# Designing a minibinder for a DUF493 domain

The binder covers a surface that runs from a helix rich in aromatic side chains across a set of strands, including the one that ends the target's chain. The target is a DUF493 domain-containing protein from Flavobacteriales, and the binder is a 66-residue helical miniprotein.

Target sequence: MAENFNNLDFQEIPDNYHTKEEFYKKFKERLENVEKFPTPYMFKFIYPSSEETMNRVKEIFKDVNPTYNYKASKNRKYTSISVNILAEDADQVIAFYKQVAEIKDVIML

Starting binder: QNPLPEELLPERAYRLAQTSDKVARYLRENNPDPEEGRRRAEEFRAAVKNGDEKTLIKIAKELARQ

All structures and binding changes here are computational predictions, not experimental observations. Each step mutates the template, meaning the best design so far. Mutated residues belong to the binder, and the partners they touch belong to the target.

## Step 1

Glu11 forms a salt bridge with Arg30, Tyr14 rests against Ile13, Tyr17 and Phe23, and Tyr26 against Ile46, Tyr78 and Ile107. Is p.Glu11Ile + p.Tyr14Val + p.Tyr26Asp likely to harm binding?

Yes, the predicted harm is large, and the template stays. No reliable complex emerges. Losing two aromatic rings and putting a charge beside isoleucines could both contribute.

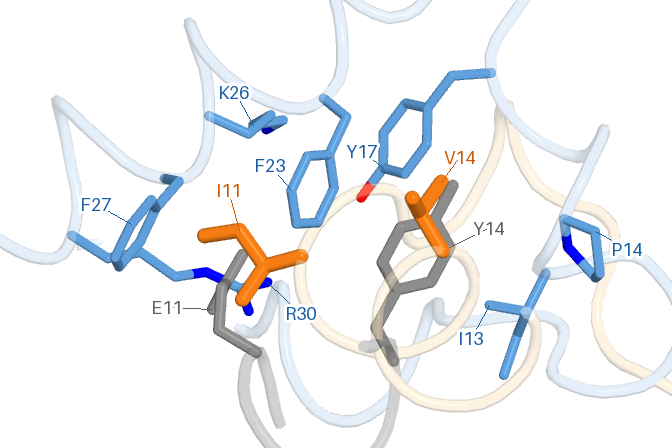
p.Glu11Ile and p.Tyr14Val are overlaid on the template's pose near target Tyr17, Phe23 and Arg30, with old side chains gray, new ones orange and target residues blue. Throughout, dashed lines are the polar contacts of just the one model drawn; the text goes by what most predictions agree on, which may be fewer bonds.

## Step 2

Glu29 hydrogen-bonds to Tyr78 and, through its backbone, to Asn75, while Ala64's backbone bonds to Lys44. How does p.Glu29Asp + p.Ala64Val affect recognition of the target?

Predicted recognition looks essentially the same, so the template is kept. Both backbone bonds survive. The shorter Asp29 misses Tyr78 and Val64 reaches Leu109, changes that may be minor or may cancel.

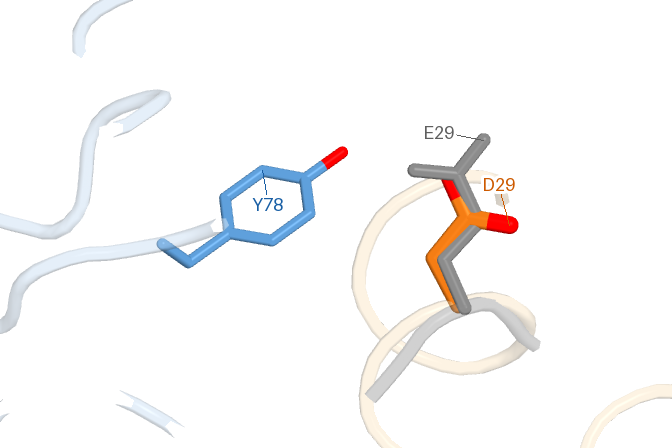
p.Glu29Asp is shown with target Tyr78.

## Step 3

Leu8 nestles among Phe27, Arg30, Leu31 and Val34. The backbones of Ala64 and Gln66 bond to Lys44, and Gln66's also to Ser80. How does p.Leu8Val + p.Ala64Phe + p.Gln66Tyr alter the interaction?

The modelled interaction is diminished, and the variant is dropped. Phe64 gains Met42 and Leu109, and Tyr66 lies against Lys71 and Ser80 without the former backbone bonds. Val8 only grazes Val34, so lost helix packing may outweigh the added rings.

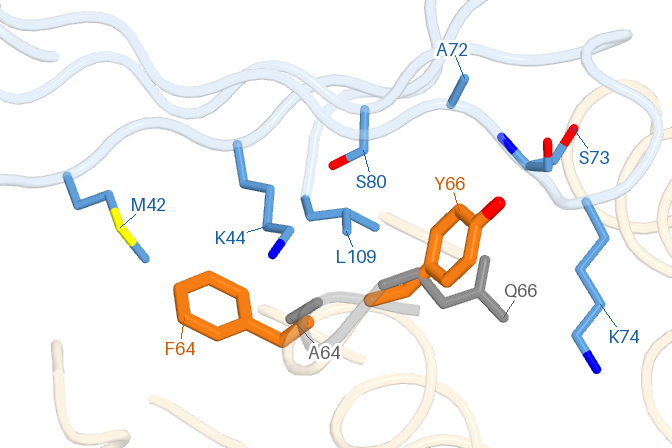
p.Gln66Tyr and p.Ala64Phe are shown with target Met42, Lys44, Ser80 and Leu109.

## Step 4

Arg12 leans on Leu109, Glu29 bonds to Asn75 and Tyr78, and Gly51 sits in a loop with no lasting target contact. Would p.Arg12Glu + p.Glu29Lys + p.Gly51Val hurt how the binder sticks?

Yes, it is predicted to hurt badly, and the template stands. No dependable pose is found. Either charge reversal could be responsible, as could the loss of a glycine that lets the binder's loop turn.

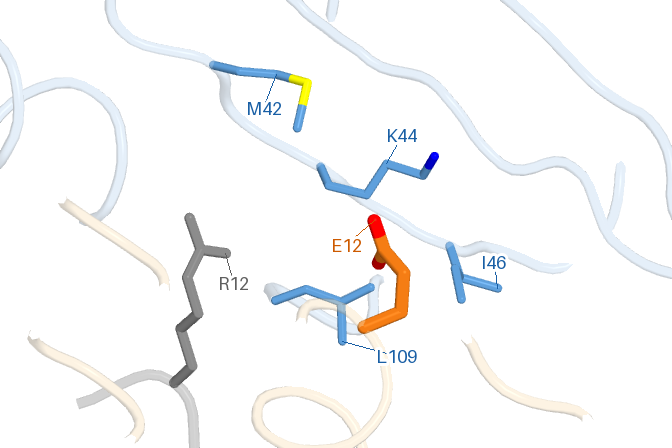
p.Arg12Glu is overlaid on the template's pose near target Met42, Lys44 and Leu109.

## Step 5

Leu8 still packs against the target's helix, Glu29 holds Asn75 and Tyr78, and Gly51 has no regular partner. Is the p.Leu8Met + p.Glu29Ile + p.Gly51Val variant a poorer binder than the template?

Yes, far poorer in the prediction, and it is discarded. Again the placement is uncertain. Sharing p.Gly51Val with step 4 makes that mutation a suspect, but both steps also remove the acid at position 29.

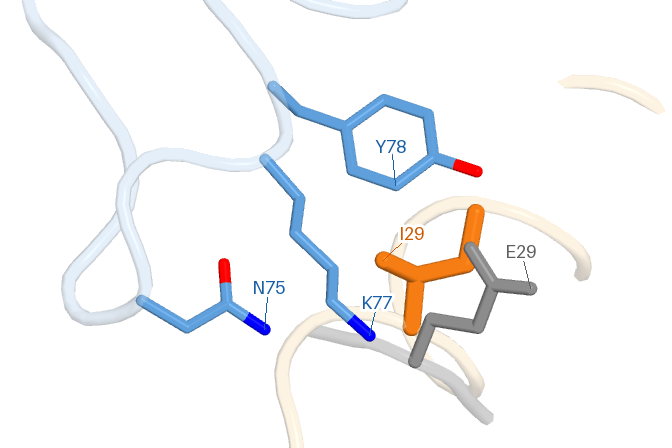
p.Glu29Ile is overlaid on the template's pose near target Asn75, Lys77 and Tyr78.

## Step 6

Arg15 touches Tyr97 and Met108 and bonds to Leu109's backbone. Lys22 lies against Asp105 and Ile107, and Val48 has no stable contact. Is p.Arg15Leu + p.Lys22Ile + p.Val48Ala likely to harm binding?

No, a large benefit is predicted, and this becomes the template. The binder shifts position. Leu15 packs among Phe23, Phe27, Tyr97 and Met108, Ile22 adds Pro48, and Ala48 brushes Ile13. These largely nonpolar sites probably suit hydrocarbon better than charge, though the credit cannot be divided among the mutations.

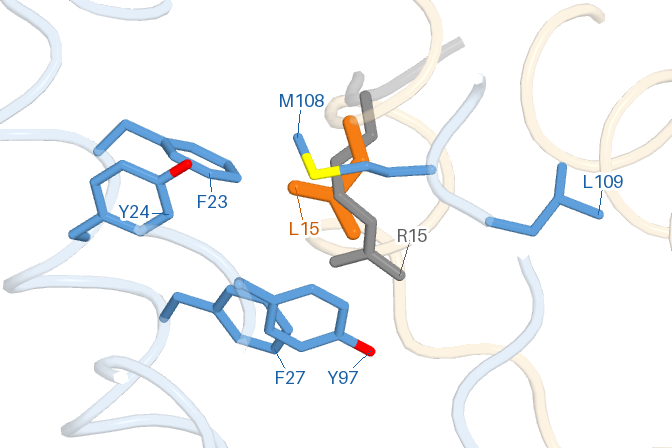
p.Arg15Leu is shown with target Phe23, Phe27, Tyr97 and Met108.

## Step 7

Gln18 touches Phe23, while Gln66 now only skims Lys44, Lys71 and Ser80. What does p.Gln18Met + p.Gln66Met do to recognition?

Predicted recognition improves, and both mutations are carried forward. Met18 spreads across Lys20, Phe23 and Tyr24. Met66 bonds to Lys44 through its backbone and settles against Ile46, Ser73, Tyr78, Thr79 and Ser80. Flexible, nonpolar methionine plausibly fits these surfaces better than an amide does.

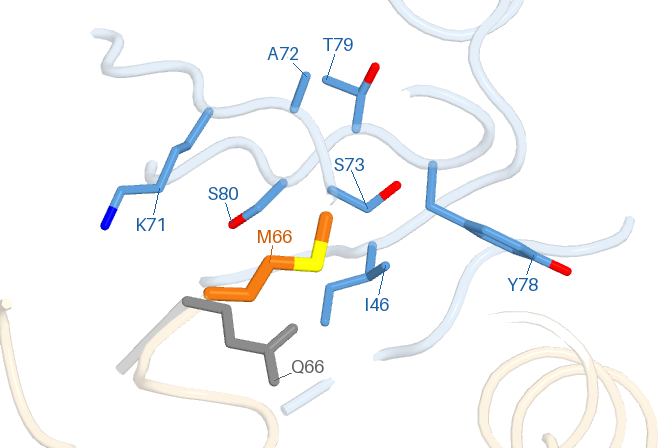
p.Gln66Met is shown with target Ile46, Ser73, Tyr78, Thr79 and Ser80.

## Step 8

Arg12 now touches Tyr41 and bonds to the backbones of Met42 and Leu109. Leu15 occupies its aromatic pocket, and Ala17 touches Pro14 and pairs backbones with Glu12. How does p.Arg12Gln + p.Leu15Met + p.Ala17His alter the interaction?

The computed interaction weakens, so the template is unchanged. His17 bonds to the backbones of Glu12 and Ile13, but Met15 loses Leu109 and Gln12 makes neither of arginine's bonds. Arginine's reach and multiple hydrogen-bond donors may be hard to replace.

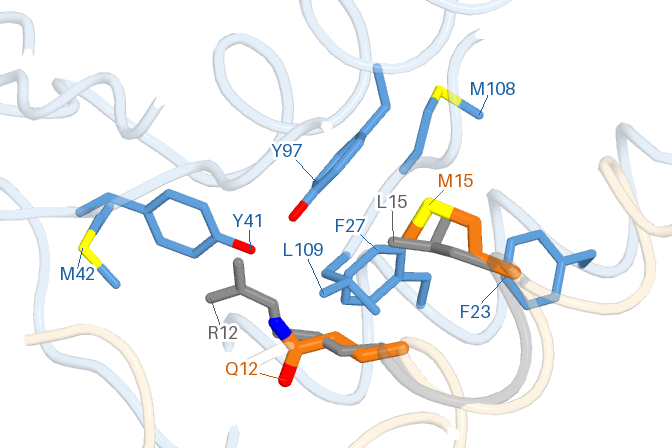
p.Arg12Gln and p.Leu15Met are shown with target Phe27, Met42, Tyr97 and Leu109.

## Step 9

Leu16 rests on Leu109, and Gly51 lightly touches Pro14 and Asp15. Would p.Leu16Trp + p.Gly51Phe hurt how the binder sticks?

Yes, severely by prediction, and neither is kept. Trp16 retains Leu109 and Phe51 meets Glu12, Ile13 and Pro14, but the binder's Arg12 loses Tyr41 and Met42. The added bulk may unsettle that anchor or strain the binder's loop.

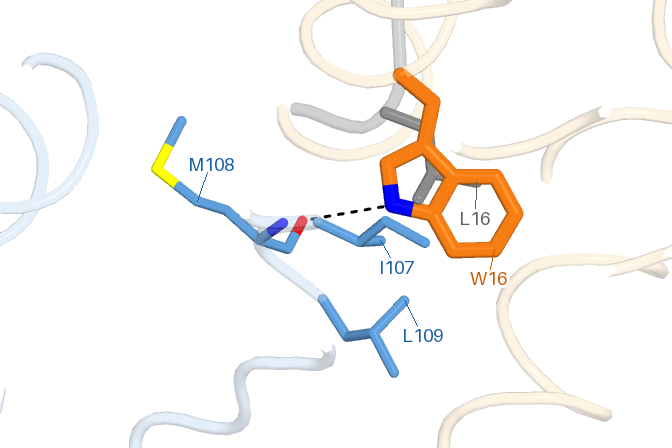
p.Leu16Trp is shown with target Ile107, Met108 and Leu109.

## Step 10

Arg25 forms a salt bridge with Asp105. Is the p.Arg25Phe variant a poorer binder than the template?

Yes, it is predicted to be much poorer and is set aside. Phe25 gives up the bridge for a glancing contact with Tyr78. With only one mutation involved, this suggests that the charge pair matters considerably.

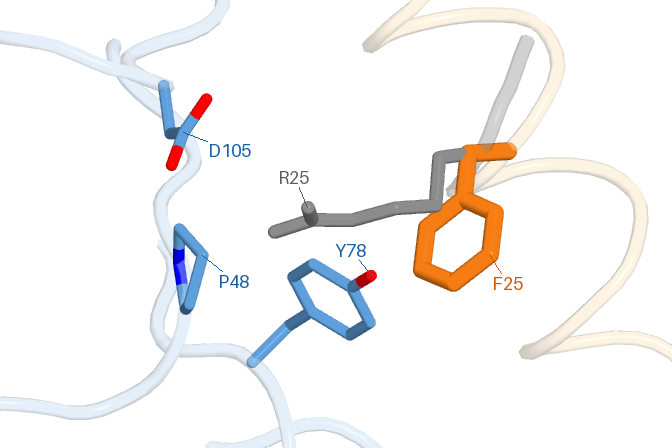
p.Arg25Phe is shown with target Pro48, Tyr78 and Asp105.

## Step 11

Thr19 brushes Gln11 and the stretch from Val106 to Met108, while Tyr26 packs against Ile46, Tyr78 and Ile107. Is p.Thr19Glu + p.Tyr26Arg likely to harm binding?

Yes, it is likely very harmful, and the template remains. The complex cannot be placed reliably. As in step 1, a charge replaces Tyr26 on a nonpolar patch, a plausible cause, although Glu19 could also be responsible.

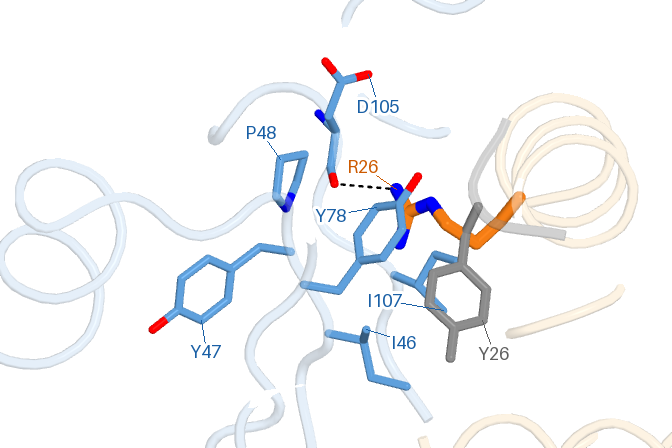
p.Tyr26Arg is shown with target Ile46, Tyr78, Asp105 and Ile107.

## Step 12

Glu29 keeps its hydrogen bonds to Asn75 and Tyr78. What is the effect of p.Glu29Val on recognition?

Predicted recognition suffers, so glutamate stays. Val29 touches Tyr78 but makes neither bond. Since aspartate kept the Asn75 bond and was tolerated in step 2, that backbone link or the acidic character may matter more than the bond to Tyr78.

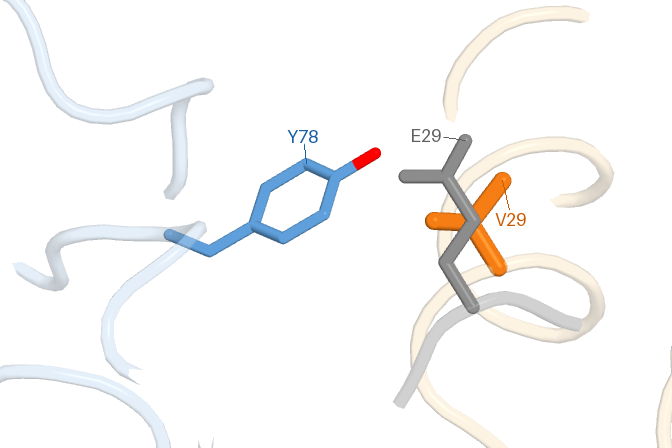
p.Glu29Val is shown with target Tyr78.

## Step 13

Glu11 lies against Phe27 and forms a salt bridge with Arg30. How does p.Glu11Phe alter the interaction?

The modelled interaction is enhanced, and Phe11 joins the template. Its ring packs against Phe23, Lys26, Phe27 and Arg30. Covering aromatic rings and the hydrocarbon stems of basic residues apparently outweighs the lost bridge. Isoleucine here in step 1 came with other mutations, so it offers no clean comparison.

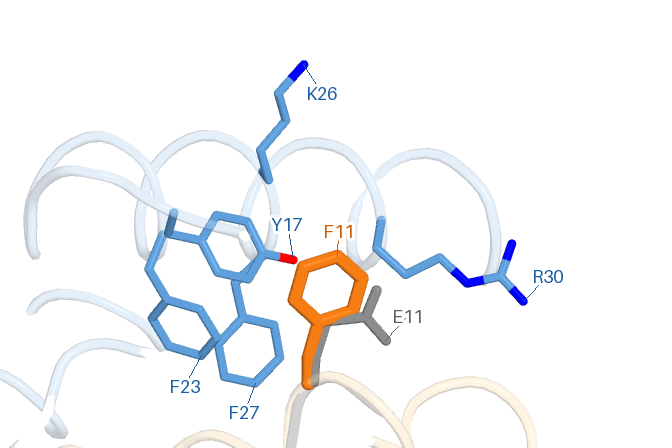
p.Glu11Phe is shown with target Phe23, Lys26, Phe27 and Arg30.

## Step 14

Lys49 skims the loop from Glu12 to Asp15, and Ala64's backbone bonds to Lys44. Would p.Lys49Glu + p.Ala64Trp hurt how the binder sticks?

Yes, it is predicted to hurt, and the template is retained. Trp64 adds packing on Met42, Lys44 and Leu109, but the binder's Leu63 loses Ile46 and Glu49 has no lasting contact. The acidic target loop may repel glutamate, or tryptophan may crowd its neighbours.

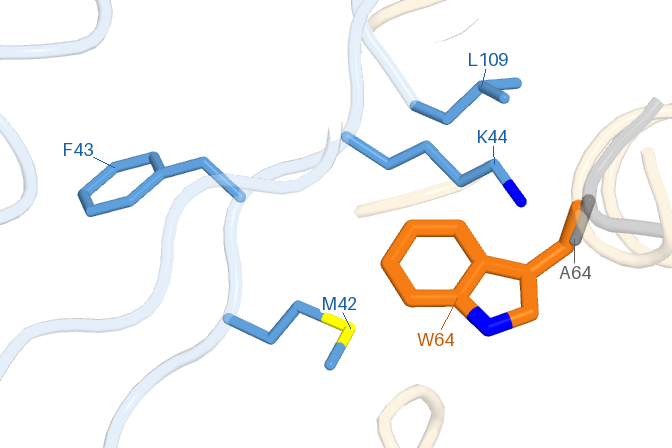
p.Ala64Trp is shown with target Met42, Phe43, Lys44 and Leu109.

## Step 15

Tyr14 touches Pro14, Asn16, Tyr17 and Phe23, and hydrogen-bonds to Asn16. Is the p.Tyr14Gln variant a poorer binder than the template?

No, it is predicted to be about equivalent, and tyrosine stays. Gln14 keeps only Phe23. The contacts do not explain why losing so much costs so little.

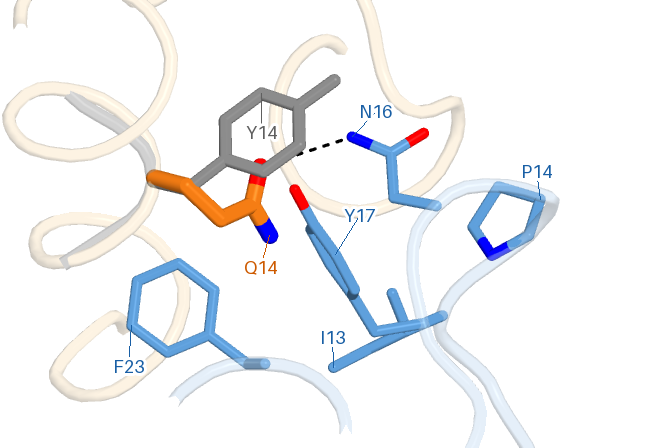
p.Tyr14Gln is shown with target Pro14, Asn16, Tyr17 and Phe23.

## Step 16

Ser20 hydrogen-bonds to Gln11 and to Glu12's backbone, Glu29 to Asn75 and Tyr78, and Ala64 to Lys44. Is p.Ser20Val + p.Glu29Asp + p.Ala64Trp likely to harm binding?

Yes, the predicted loss is large, and the variant is dropped. Asp29 preserves both bonds and Trp64 packs as in step 14, but Val20 loses its hold on the target. The missing serine hydroxyl is a plausible cause, though tryptophan may contribute.

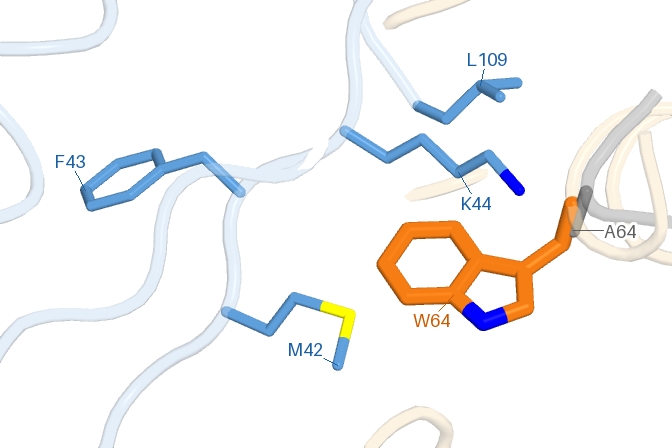
p.Ala64Trp is shown with target Met42, Lys44 and Leu109.

## What does this target want from a binder?

The best design comes from step 13 and carries p.Glu11Phe + p.Arg15Leu + p.Gln18Met + p.Lys22Ile + p.Val48Ala + p.Gln66Met. It is predicted to bind far better than the starting binder, with a confidently modelled interface.

Final binder: QNPLPEELLPFRAYLLAMTSDIVARYLRENNPDPEEGRRRAEEFRAAAKNGDEKTLIKIAKELARM

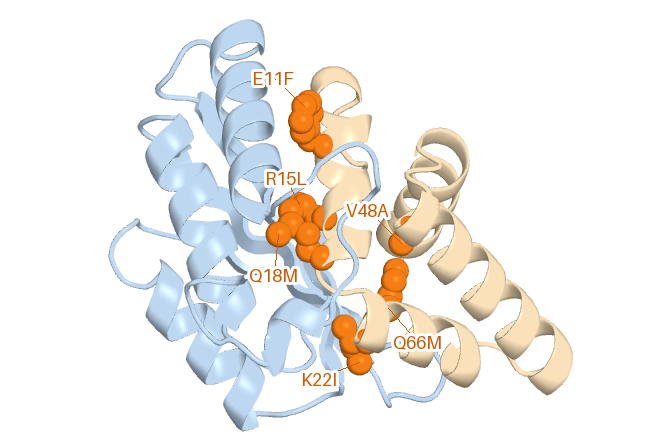
The final complex shows the target in pale blue and the binder in pale orange, with side chains that differ from the start as orange spheres.

The predictions favor nonpolar coverage of the target's Phe23 and Phe27 face, supplied by the binder's Phe11, Leu15 and Met18, with Leu8 alongside on Leu31 and Val34. They also favor the binder's Ile22, Tyr26 and Met66 over the strand surface around target Ile46, Tyr78 and Ile107. Of these choices, only Phe11 is tested alone.

Polar anchors appear to complete the fit: binder Arg25 pairs with target Asp105, and an acid at position 29 sits by Asn75 and Tyr78. With less certainty, the predictions favor keeping Arg12 for the backbones of Met42 and Leu109, and Ser20 for Gln11 and Glu12. Binder position 14 tolerates glutamine.

They disfavor phenylalanine at binder position 25 and valine at 29. Charges at 26, replacements for Gly51 and large rings at 16 or 64 also look best avoided, though each appears only alongside other mutations.